# Swaps in an antibody Fv against an ACB domain-containing protein from Dermanyssoidea

Target sequence: MSDFEKVRELDTPVRETETHSDRPVQTKCAAEVKDLKTRPSDDELLQLYGLYKQATVGDVTSEAPGILDLKGKAKYNSWTSRKGLSQDAAKKEYCELVKQLKDKYN

Starting Fv, numbered sequentially along each chain: VH: EVHLVESGGGLVQPGRSLRLSCAASGFTFSDSYMHWVRQAPGKGLEWVSDINSDSSLIGYADSVKGRFTVSRDNAKNSLYLQMNSLRGEDTAIYYCAKEHSRTSPKNYNALDVWGQGTTVTVSS VL: DIQMTQSPILLSASVGDRVTITCRASQSIPSYLNWYQQRTNGSPRLLIYAEKYLQSGVPSRFSGSGSGTDFTLTINSLQPDDEADYYCQQSDLLPDMTFGAGTRLEIK

This is the structural model for those sequences.
């Protein structure tokens, strides 16, 4: 589930599981990926995935996937590369990436 | 004119292996993302595996990880599924499916062409 | 993990009826939702992609709607050929697909 997408529908106070306040601009950018005119590259989609997981879950705690699970490894590596980034900082970086993708693909 | 044809199904004992093939025609196979989806008797559809155009991203359902390997040969317009350590719960019709055109995000992961399927029965 | 819950599991209706089939995601989905038809002994066929867009060759009596967690497939003026199983399907931006369990539509 995408908390960013739910937050755009529920402009409510911060819930217990969130460490920072939701802002309409930051939460709306998660939904804007669906409206891009061109499908982003696999690398761009992996970057979005890693930032999204860091923003919604925080640091990765699971083990690395098996060597033959290439998509799982790519997803794990993208998320792990953002370990230590705060959830609020990850939300900001996610939205900055979406803005860049909108400029590139509009 | 767009066609996907699966082959290689059959009756096998648990623990054995099968290799499924899917022959593609009528579209640019080398640009397409491809999927395997299966359907157990009397049950719904279950996604099994996918592979992007250059095999750099390959995904598997948890139920088949470590046992199944998807591959493609773009020169032969062919998709493959190597199924090892087969179990009774792998009994299903296996469909090859093509992801819709990649020219628009509206087509994300929609499977617009399906084969007729090939039946795998795992029985002791 | 996103679970897709379809309802009803079984729907019985008459030719000419308007029927709806619903699909609910366990959480808001970041990717698009698609609908498939599978007639008895047939392969699945894409009907609707991205919640509401009609696939080429699909009759205009089929339509889709919804967003977030709640999605519907509507068949206006049911025809005998519409007797089938119907599946919703979601995916992430990097495809890990999830299908609903299906709805069987029977014609009285």
């Amino acid at each position: 589930m995408s908390d960013f997408e739910k937050v755009r529908e529920l402009d409510t106070p911060v819930r217990e599981t969130e460490t920072h306040s939701d802002r309409p601009v930051q939460t709306k950018c998660a939904a804007e990926v669906k409206d891009l005119k061109t499908r982003p590259s696999d690398d761009e989609l992996l970057q979005l995935y890693g930032l999204y997981k860091q923003a919604t879950v925080g640091d990765v705690t699971s083990e690395a996937p098996g060597i033959l699970d290439l998509k799982g490894k790519a997803k794990y590596n993208s998320w792990t590369s953002r370990k230590g980034l705060s959830q609020d900082a990850a939300k900001k970086e996610y939205c900055e990436l979406v803005k860049q993708l909108k400029d590139k693909y509009n | 004119e767009v066609h996907l044809v699966e082959s290689g199904g059959g009756l096998v004992q648990p623990g054995r292996s099968l290799r499924l093939s899917c022959a593609a025609s009528g579209f640019t196979f080398s640009d397409s993302y491809m999927h395997w989806v299966r359907q157990a008797p009397g049950k719904g559809l279950e996604w099994v595996s996918d592979i992007n155009s250059d095999s750099s991203l390959i995904g598997y359902a948890d139920s088949v990880k470590g046992r199944f390997t998807v591959s493609r040969d773009n020169a032969k317009n062919s998709l493959y599924l190597q199924m090892n350590s087969l179990r009774g719960e792998d009994t299903a019709i296996y469909y090859c499916a093509k992801e819709h055109s990649r020219t628009s995000p509206k087509n994300y992961n929609a499977l617009d062409v399906w084969g007729q399927g090939t039946t795998v029965t795992v029985s002791s | 993990d996103i679970q897709m819950t379809q309802s009803p599991i079984l729907l019985s209706a008459s030719v000419g009826d308007r029927v709806t089939i619903t699909c609910r995601a366990s959480q808001s989905i970041p990717s698009y939702l698609n609908w498939y038809q599978q007639r008895t002994n047939g392969s699945p066929r894409l009907l609707i992609y991205a919640e509401k867009y009609l696939q080429s060759g699909v009759p205009s009596r089929f339509s889709g709607s919804g967003s977030g967690t709640d999605f519907t497939l509507t068949i206006n003026s049911l025809q005998p050929d519409d007797e089938a199983d119907y599946y919703c399907q979601q995916s992430d931006l990097l495809p890990d697909m999830t299908f609903g369990a299906g709805t069987r539509l029977e014609i009285k």

All structures and binding changes described here are computed predictions, not measurements.

## Mutant 1

Heavy Arg102, in CDR-H3, lies near a like charge, target Arg39. Would you expect isoleucine in its place to loosen the binder's hold?

Prediction: Yes, it loosens greatly. The mutant has no reliable modelled pose. Removing a repulsion looks attractive, and the contacts do not explain the loss. The starting design remains the parent.

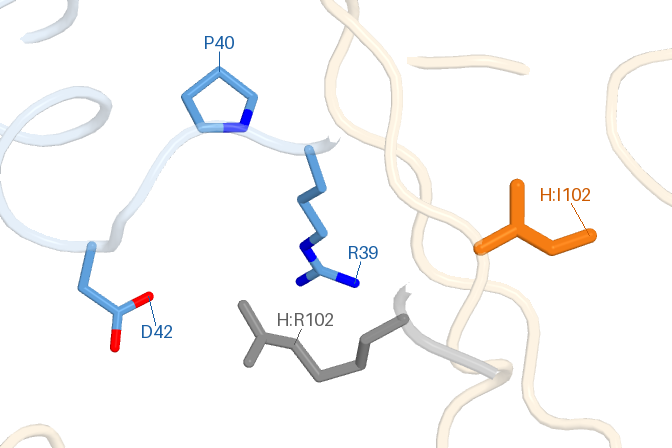
Isoleucine (orange) in place of heavy Arg102 (gray), laid onto the parent's pose, with target Arg39, Pro40 and Asp42 (blue). Only one of the repeated predictions is pictured each time, with dashes for its possible hydrogen bonds; the text goes by what most predictions agree on, which may be fewer bonds.

## Mutant 2

Light Ser31, in CDR-L1, hydrogen-bonds through its backbone to target Lys34. How would you characterise binding with glycine in its place?

Prediction: Essentially unchanged binding. The pose shifts and heavy Tyr33 gains a hydrogen bond to target Arg39. Glycine keeps the backbone bond, so the serine side chain seems dispensable. The parent stays.

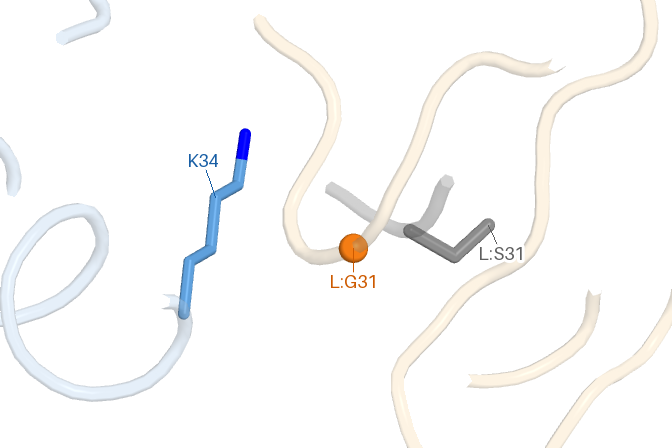
Glycine in place of light Ser31, with target Lys34.

## Mutant 3

Light Pro95, in CDR-L3, makes a backbone hydrogen bond to target Lys71. Would you expect phenylalanine in its place to help engagement?

Prediction: Yes, it should help. The bond survives, and the ring packs against target Leu45 and Lys71, while light Leu93 leaves that leucine. Covering more nonpolar surface probably explains the gain. This mutant becomes the parent.

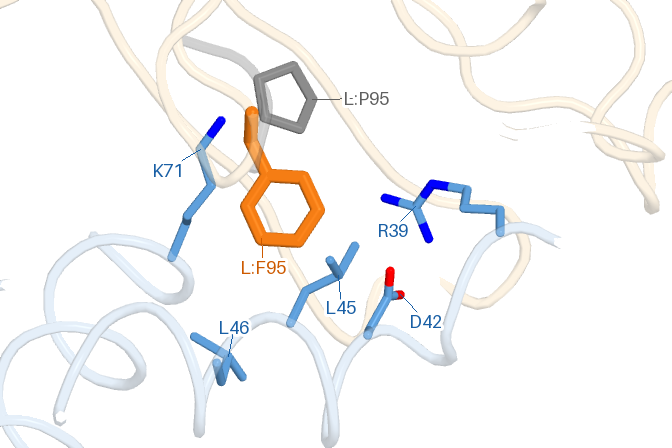
Phenylalanine in place of light Pro95, with target Arg39, Asp42, Leu45, Leu46 and Lys71.

## Mutant 4

Heavy Asn109, in CDR-H3, has no lasting target contact. Give me a call on phenylalanine in its place: keep, cut, or indifferent?

Prediction: Keep; binding improves. The ring meets target Arg39 and Leu45, plausibly because an aromatic face suits both arginine and leucine. Heavy Lys106 gains a salt bridge to target Asp35, and heavy Tyr33 and Tyr108 add contacts, though heavy Pro105 loses some. This is the new parent.

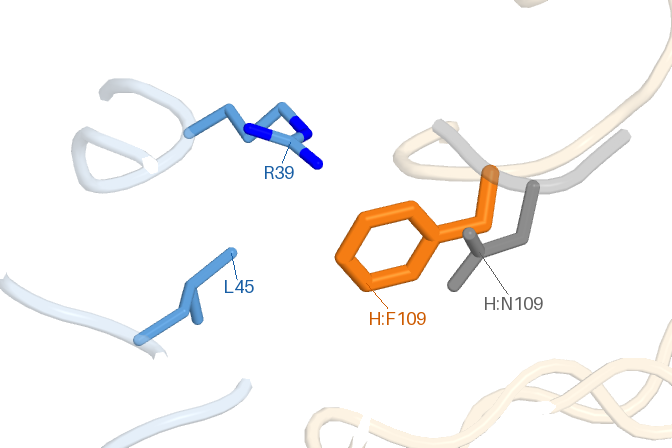
Phenylalanine in place of heavy Asn109, with target Arg39 and Leu45.

## Mutant 5

Isoleucine goes in place of heavy Pro105, which grazes target Lys37, and serine in place of heavy Tyr108, which packs and hydrogen-bonds along the target's Leu36–Arg39 loop. Phenylalanines go in place of light Tyr32, which packs and hydrogen-bonds with target Lys34, and light Leu94, which touches target Tyr49 and bonds through its backbone to target Lys75. Would you expect the hold to loosen?

Prediction: No, it tightens. Heavy Ile105 lies against target Leu36, Arg39 and Pro40 and pairs backbones with Lys37. Light Phe94 keeps its bond and contacts target Leu48, Tyr49 and Tyr52. Heavy Ser108 and light Phe32 retain only packing, on target Arg39 and Lys34 respectively. Broader nonpolar contact may outweigh the lost hydrogen bonds, but no swap can be credited alone. All four pass into the new parent.

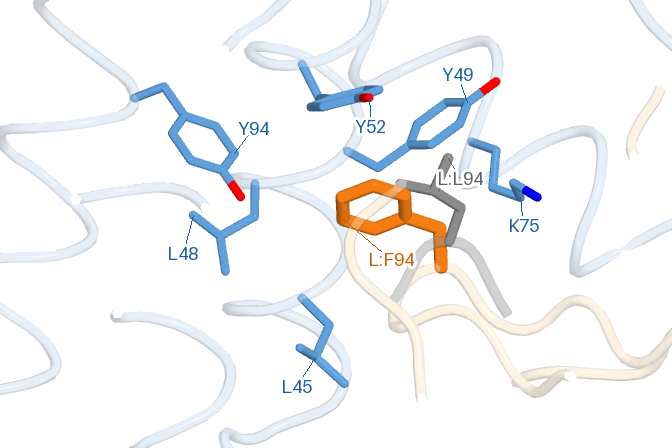
Phenylalanine in place of light Leu94, with target Leu45, Leu48, Tyr49, Tyr52, Lys75 and Tyr94.

## Mutant 6

Heavy Asp50, in CDR-H2, forms a salt bridge with target Lys71. How would you characterise binding with asparagine in its place?

Prediction: About the same. The amide hydrogen-bonds to that lysine, and light Asp96 picks up a salt bridge to it. A neutral polar partner apparently suffices here. The parent stays.

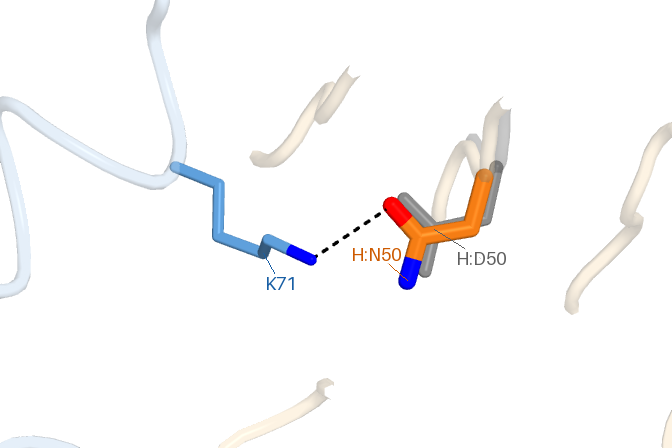
Asparagine in place of heavy Asp50, with target Lys71.

## Mutant 7

Heavy Thr103, in CDR-H3, only brushes target Lys37 and Thr38. Would you expect tyrosine in its place to help engagement?

Prediction: No, it should hinder engagement severely. Tyrosine finds no stable partner and the pose moves. Heavy Ile105 loses target Lys37 and Arg39, and heavy Tyr33 stops packing against target Asp42. The bulky ring may unseat CDR-H3. The swap is dropped.

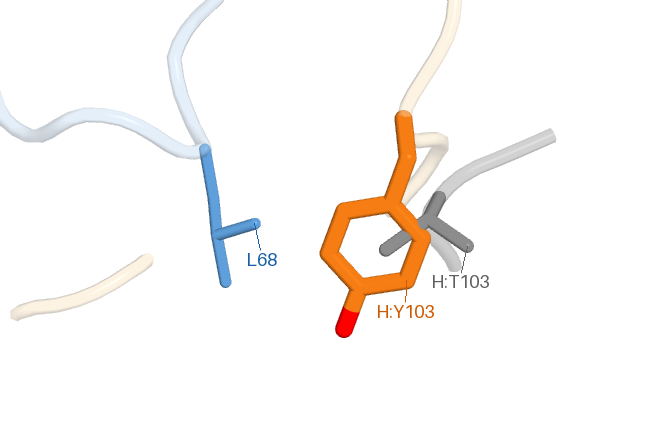
Tyrosine in place of heavy Thr103, with the parent laid onto the new pose and target Leu68 drawn.

## Mutant 8

Heavy Ile58, in CDR-H2, rests against target Leu70 and pairs backbones with Lys71. Valine in its place: keep, cut, or indifferent?

Prediction: Indifferent; binding is roughly flat. Valine preserves both contacts, suggesting that isoleucine's extra carbon contributes little. The parent stays.

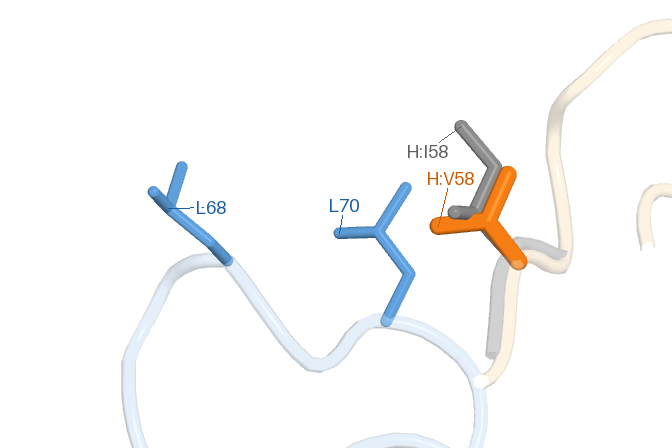
Valine in place of heavy Ile58, with target Leu68 and Leu70.

## Mutant 9

Light Leu93, in CDR-L3, packs against target Val33. Would you expect proline in its place to loosen the hold?

Prediction: Yes, it loosens sharply. Proline merely skims target Leu45 in a shifted pose. Heavy Arg102 and Asn107 gain contacts, but heavy Ile105 loses target Leu36, Lys37 and Arg39. Proline's shorter reach and constrained backbone may both be responsible. The swap is dropped.

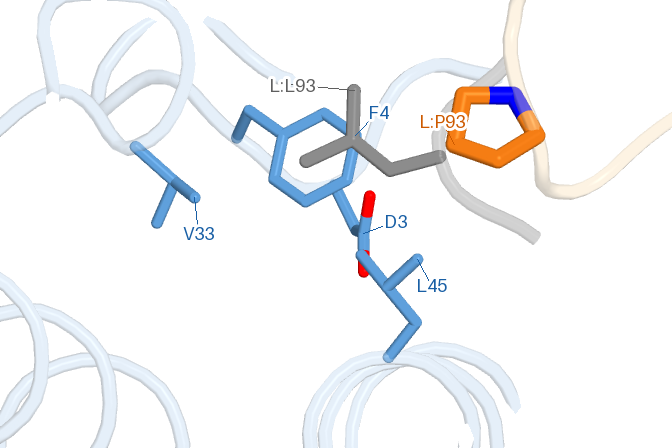
Proline in place of light Leu93, with target Asp3, Phe4, Val33 and Leu45.

## Mutant 10

Serine goes in place of heavy Asp50, the partner of target Lys71, and arginine in place of heavy Lys106, which bonds to target Lys34 and Asp35. Leucine goes in place of light Pro30, against target Tyr52, and tyrosine in place of light Phe95, now against target Asp42, Leu45, Leu46 and Lys71. How would you characterise binding?

Prediction: Greatly impaired binding. Light Leu30 adds contact with target Tyr94, but light Tyr95 keeps only its backbone bond. Heavy Ser50 has no steady partner, and heavy Arg106 just packs against target Lys34. Losing two salt bridges and the aromatic packing probably hurts, though the swaps cannot be separated. None is kept.

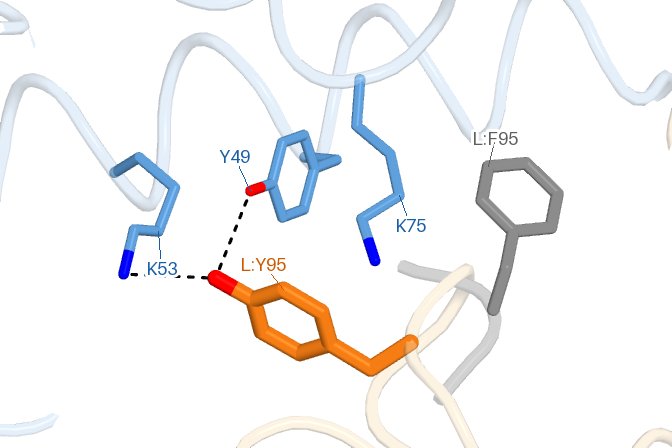
Tyrosine in place of light Phe95, with the parent laid onto the new pose and target Tyr49, Lys53 and Lys75 drawn.

## Mutant 11

Tyrosine goes in place of heavy Leu57, against target Asp42, and glutamate in place of heavy Lys106, paired with target Asp35. Valine and phenylalanine go in place of light Ile29 and Pro30 respectively, both against target Tyr52. Would you expect this to help engagement?

Prediction: No, it should hinder it badly. Heavy Tyr57 reaches target Leu46, Lys71 and Ala74, and light Phe30 covers target Ala30, Val33 and Tyr52. However, light Val29 makes only glancing contacts and heavy Glu106 has no stable ones. Reversing the charge near target Asp35 is a plausible cause, untested alone. The parent stays.

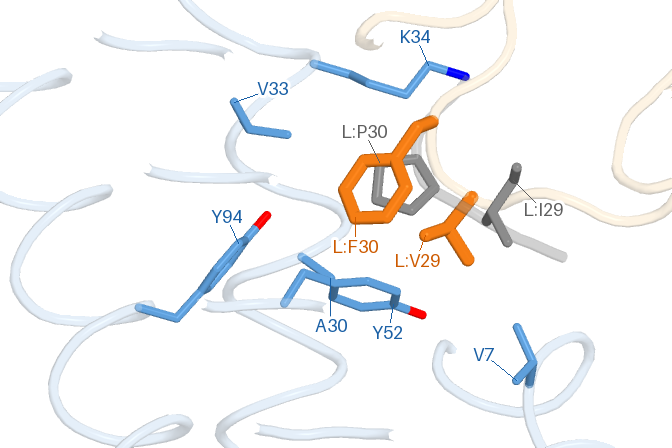
Phenylalanine and valine in place of light Pro30 and Ile29, with target Val7, Ala30, Val33, Lys34, Tyr52 and Tyr94.

## Mutant 12

Light Phe32, in CDR-L1, lies against target Lys34. Serine in its place: keep, cut, or indifferent?

Prediction: Cut; binding worsens. Serine hardly reaches the lysine, and heavy Ile105 and Lys106 lose bonds to the target backbone. A ring here probably covers the lysine's aliphatic stem and helps seat CDR-H3.

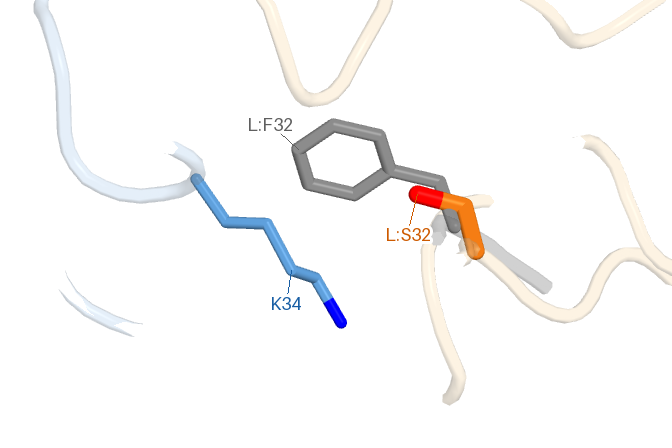
Serine in place of light Phe32, with target Lys34.

## Mutant 13

Serine and asparagine go in place of heavy Asn52 and Leu57, which respectively hydrogen-bond to and pack against target Asp42. Aspartate goes in place of light Ser31, bonded to target Lys34, and glutamate in place of light Asp96, paired with target Lys75. Would you expect the hold to loosen?

Prediction: Yes, by a wide margin. Heavy Asn57 hydrogen-bonds to target Asp42 and light Glu96 keeps the salt bridge, but heavy Ser52 and light Asp31 lose their bonds. The pose shifts, and heavy Lys106 releases target Lys34 and Asp35. These losses may add up, with no single culprit identifiable. None is kept.

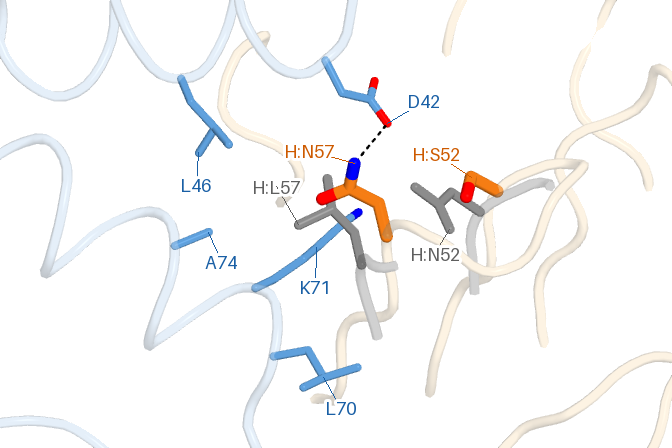
Asparagine and serine in place of heavy Leu57 and Asn52, with target Asp42, Leu46, Leu70, Lys71 and Ala74.

## Mutant 14

Aspartate goes in place of heavy Leu57, against target Asp42, and phenylalanine in place of heavy Glu99, which grazes target Arg39. Lysines go in place of heavy Phe109, against target Arg39 and Leu45, and light Phe32, against target Lys34. How would you characterise binding?

Prediction: Severely impaired binding. No dependable pose emerges, so there are no contacts to interpret. Three swaps would bring like charges together in the parent's pose, which may explain it. The parent stays.

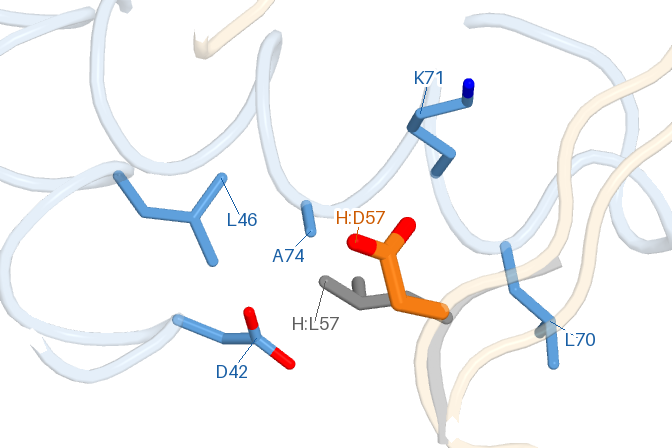
Aspartate in place of heavy Leu57, laid onto the parent's pose, with target Asp42, Leu46, Leu70, Lys71 and Ala74.

## Mutant 15

Heavy Asp50 still pairs with target Lys71. Would you expect tryptophan in its place to help engagement?

Prediction: No, it should hinder it. The ring packs against the lysine, and light Asp96 supplies a salt bridge. CDR-H3 trades contacts: heavy Arg102 and Asn107 meet target Arg39, while heavy Ile105 loses most of its grip. Packing seems a poor substitute for a polar bond here. The swap is dropped.

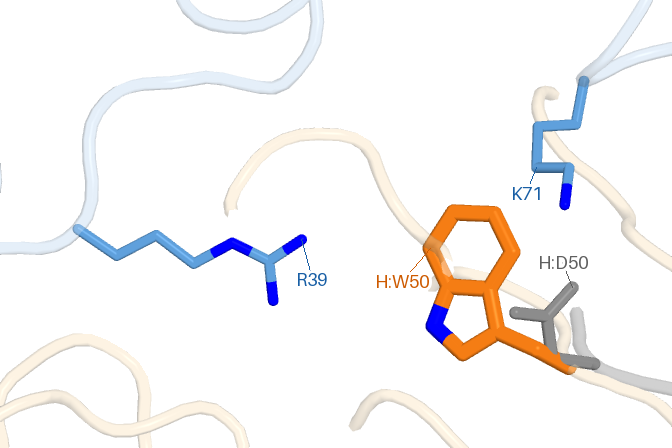
Tryptophan in place of heavy Asp50, with target Arg39 and Lys71.

## Mutant 16

Now take alanine in place of heavy Asp50, the salt-bridge partner of target Lys71. Keep, cut, or indifferent?

Prediction: Cut; binding worsens greatly. Alanine has no steady contact, the pose shifts, and CDR-H3 trades contacts as with tryptophan. Light Asp96 bridges to target Lys71 here too, so that bridge alone seems insufficient. Asparagine probably fares better because it bonds to the lysine directly.

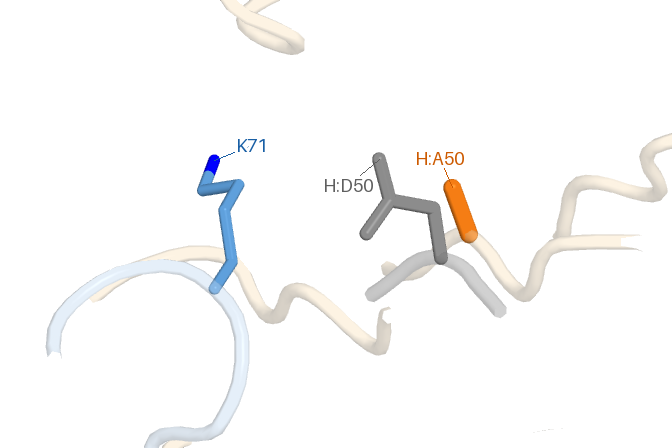
Alanine in place of heavy Asp50, with target Lys71.

## Mutant 17

Arginine goes in place of heavy Leu57, against target Asp42, and tyrosine in place of heavy Thr103, which brushes target Lys37 and Thr38. Phenylalanine goes in place of light Leu93, against target Val33, and threonine in place of light Asp96, paired with target Lys75. Would you expect the hold to loosen?

Prediction: Yes, it loosens greatly. Heavy Arg57 adds a salt bridge to target Asp43 and light Phe93 meets target Leu48, but light Thr96 forfeits its bridge. Heavy Tyr103 again finds no partner, and heavy Ile105 loses most contacts. That tyrosine is very damaging alone and may account for much of this. None is kept.

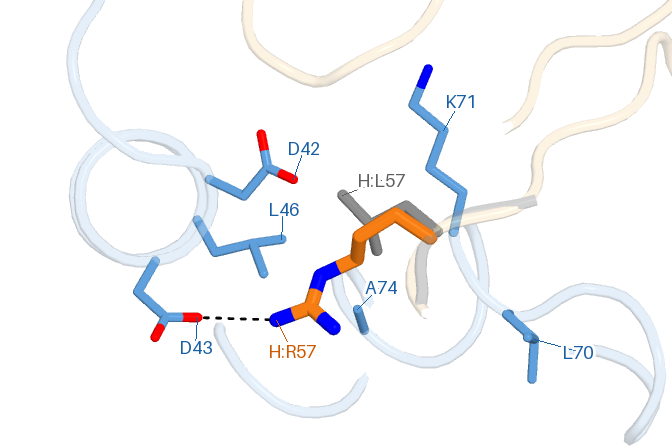
Arginine in place of heavy Leu57, with target Asp42, Asp43, Leu46, Leu70, Lys71 and Ala74.

## The best design

Mutant 5, which includes the swaps of mutants 3 and 4, is best overall. It has a confidently modelled interface and is predicted to bind far better than the start.

Final sequence: VH: EVHLVESGGGLVQPGRSLRLSCAASGFTFSDSYMHWVRQAPGKGLEWVSDINSDSSLIGYADSVKGRFTVSRDNAKNSLYLQMNSLRGEDTAIYYCAKEHSRTSIKNSFALDVWGQGTTVTVSS VL: DIQMTQSPILLSASVGDRVTITCRASQSIPSFLNWYQQRTNGSPRLLIYAEKYLQSGVPSRFSGSGSGTDFTLTINSLQPDDEADYYCQQSDLFFDMTFGAGTRLEIK

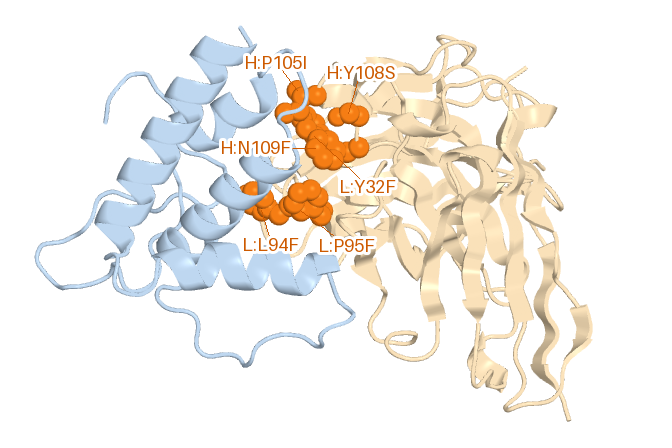
The final complex, with the target pale blue, the binder pale orange and side chains that differ from the start as orange spheres.

## What this target wants from a binder

The predictions favor aromatic rings at light 95 and heavy 109, around target Leu45 and neighbouring Lys71 and Arg39, and at light 32, against target Lys34. Light Phe94 on target Leu48, Tyr49 and Tyr52, and heavy Ile105 along the target's Leu36–Pro40 loop, are favored as part of a group. Many weaker mutants lose that isoleucine's contacts.

Around this packing, they favor aspartate or asparagine at heavy 50 for target Lys71, and leucine over proline at light 93. The best design also pairs heavy Lys106 with target Asp35, light Asp96 with target Lys75, and heavy Tyr33, Asn52 and Leu57 with target Asp42, though none is tested alone. Light 31 tolerates glycine and heavy 58 valine.

They disfavor isoleucine at heavy 102, tyrosine at heavy 103, serine at light 32, alanine or tryptophan at heavy 50, and probably new like-charge pairs. A new local contact is no predicted gain if established ones are lost elsewhere.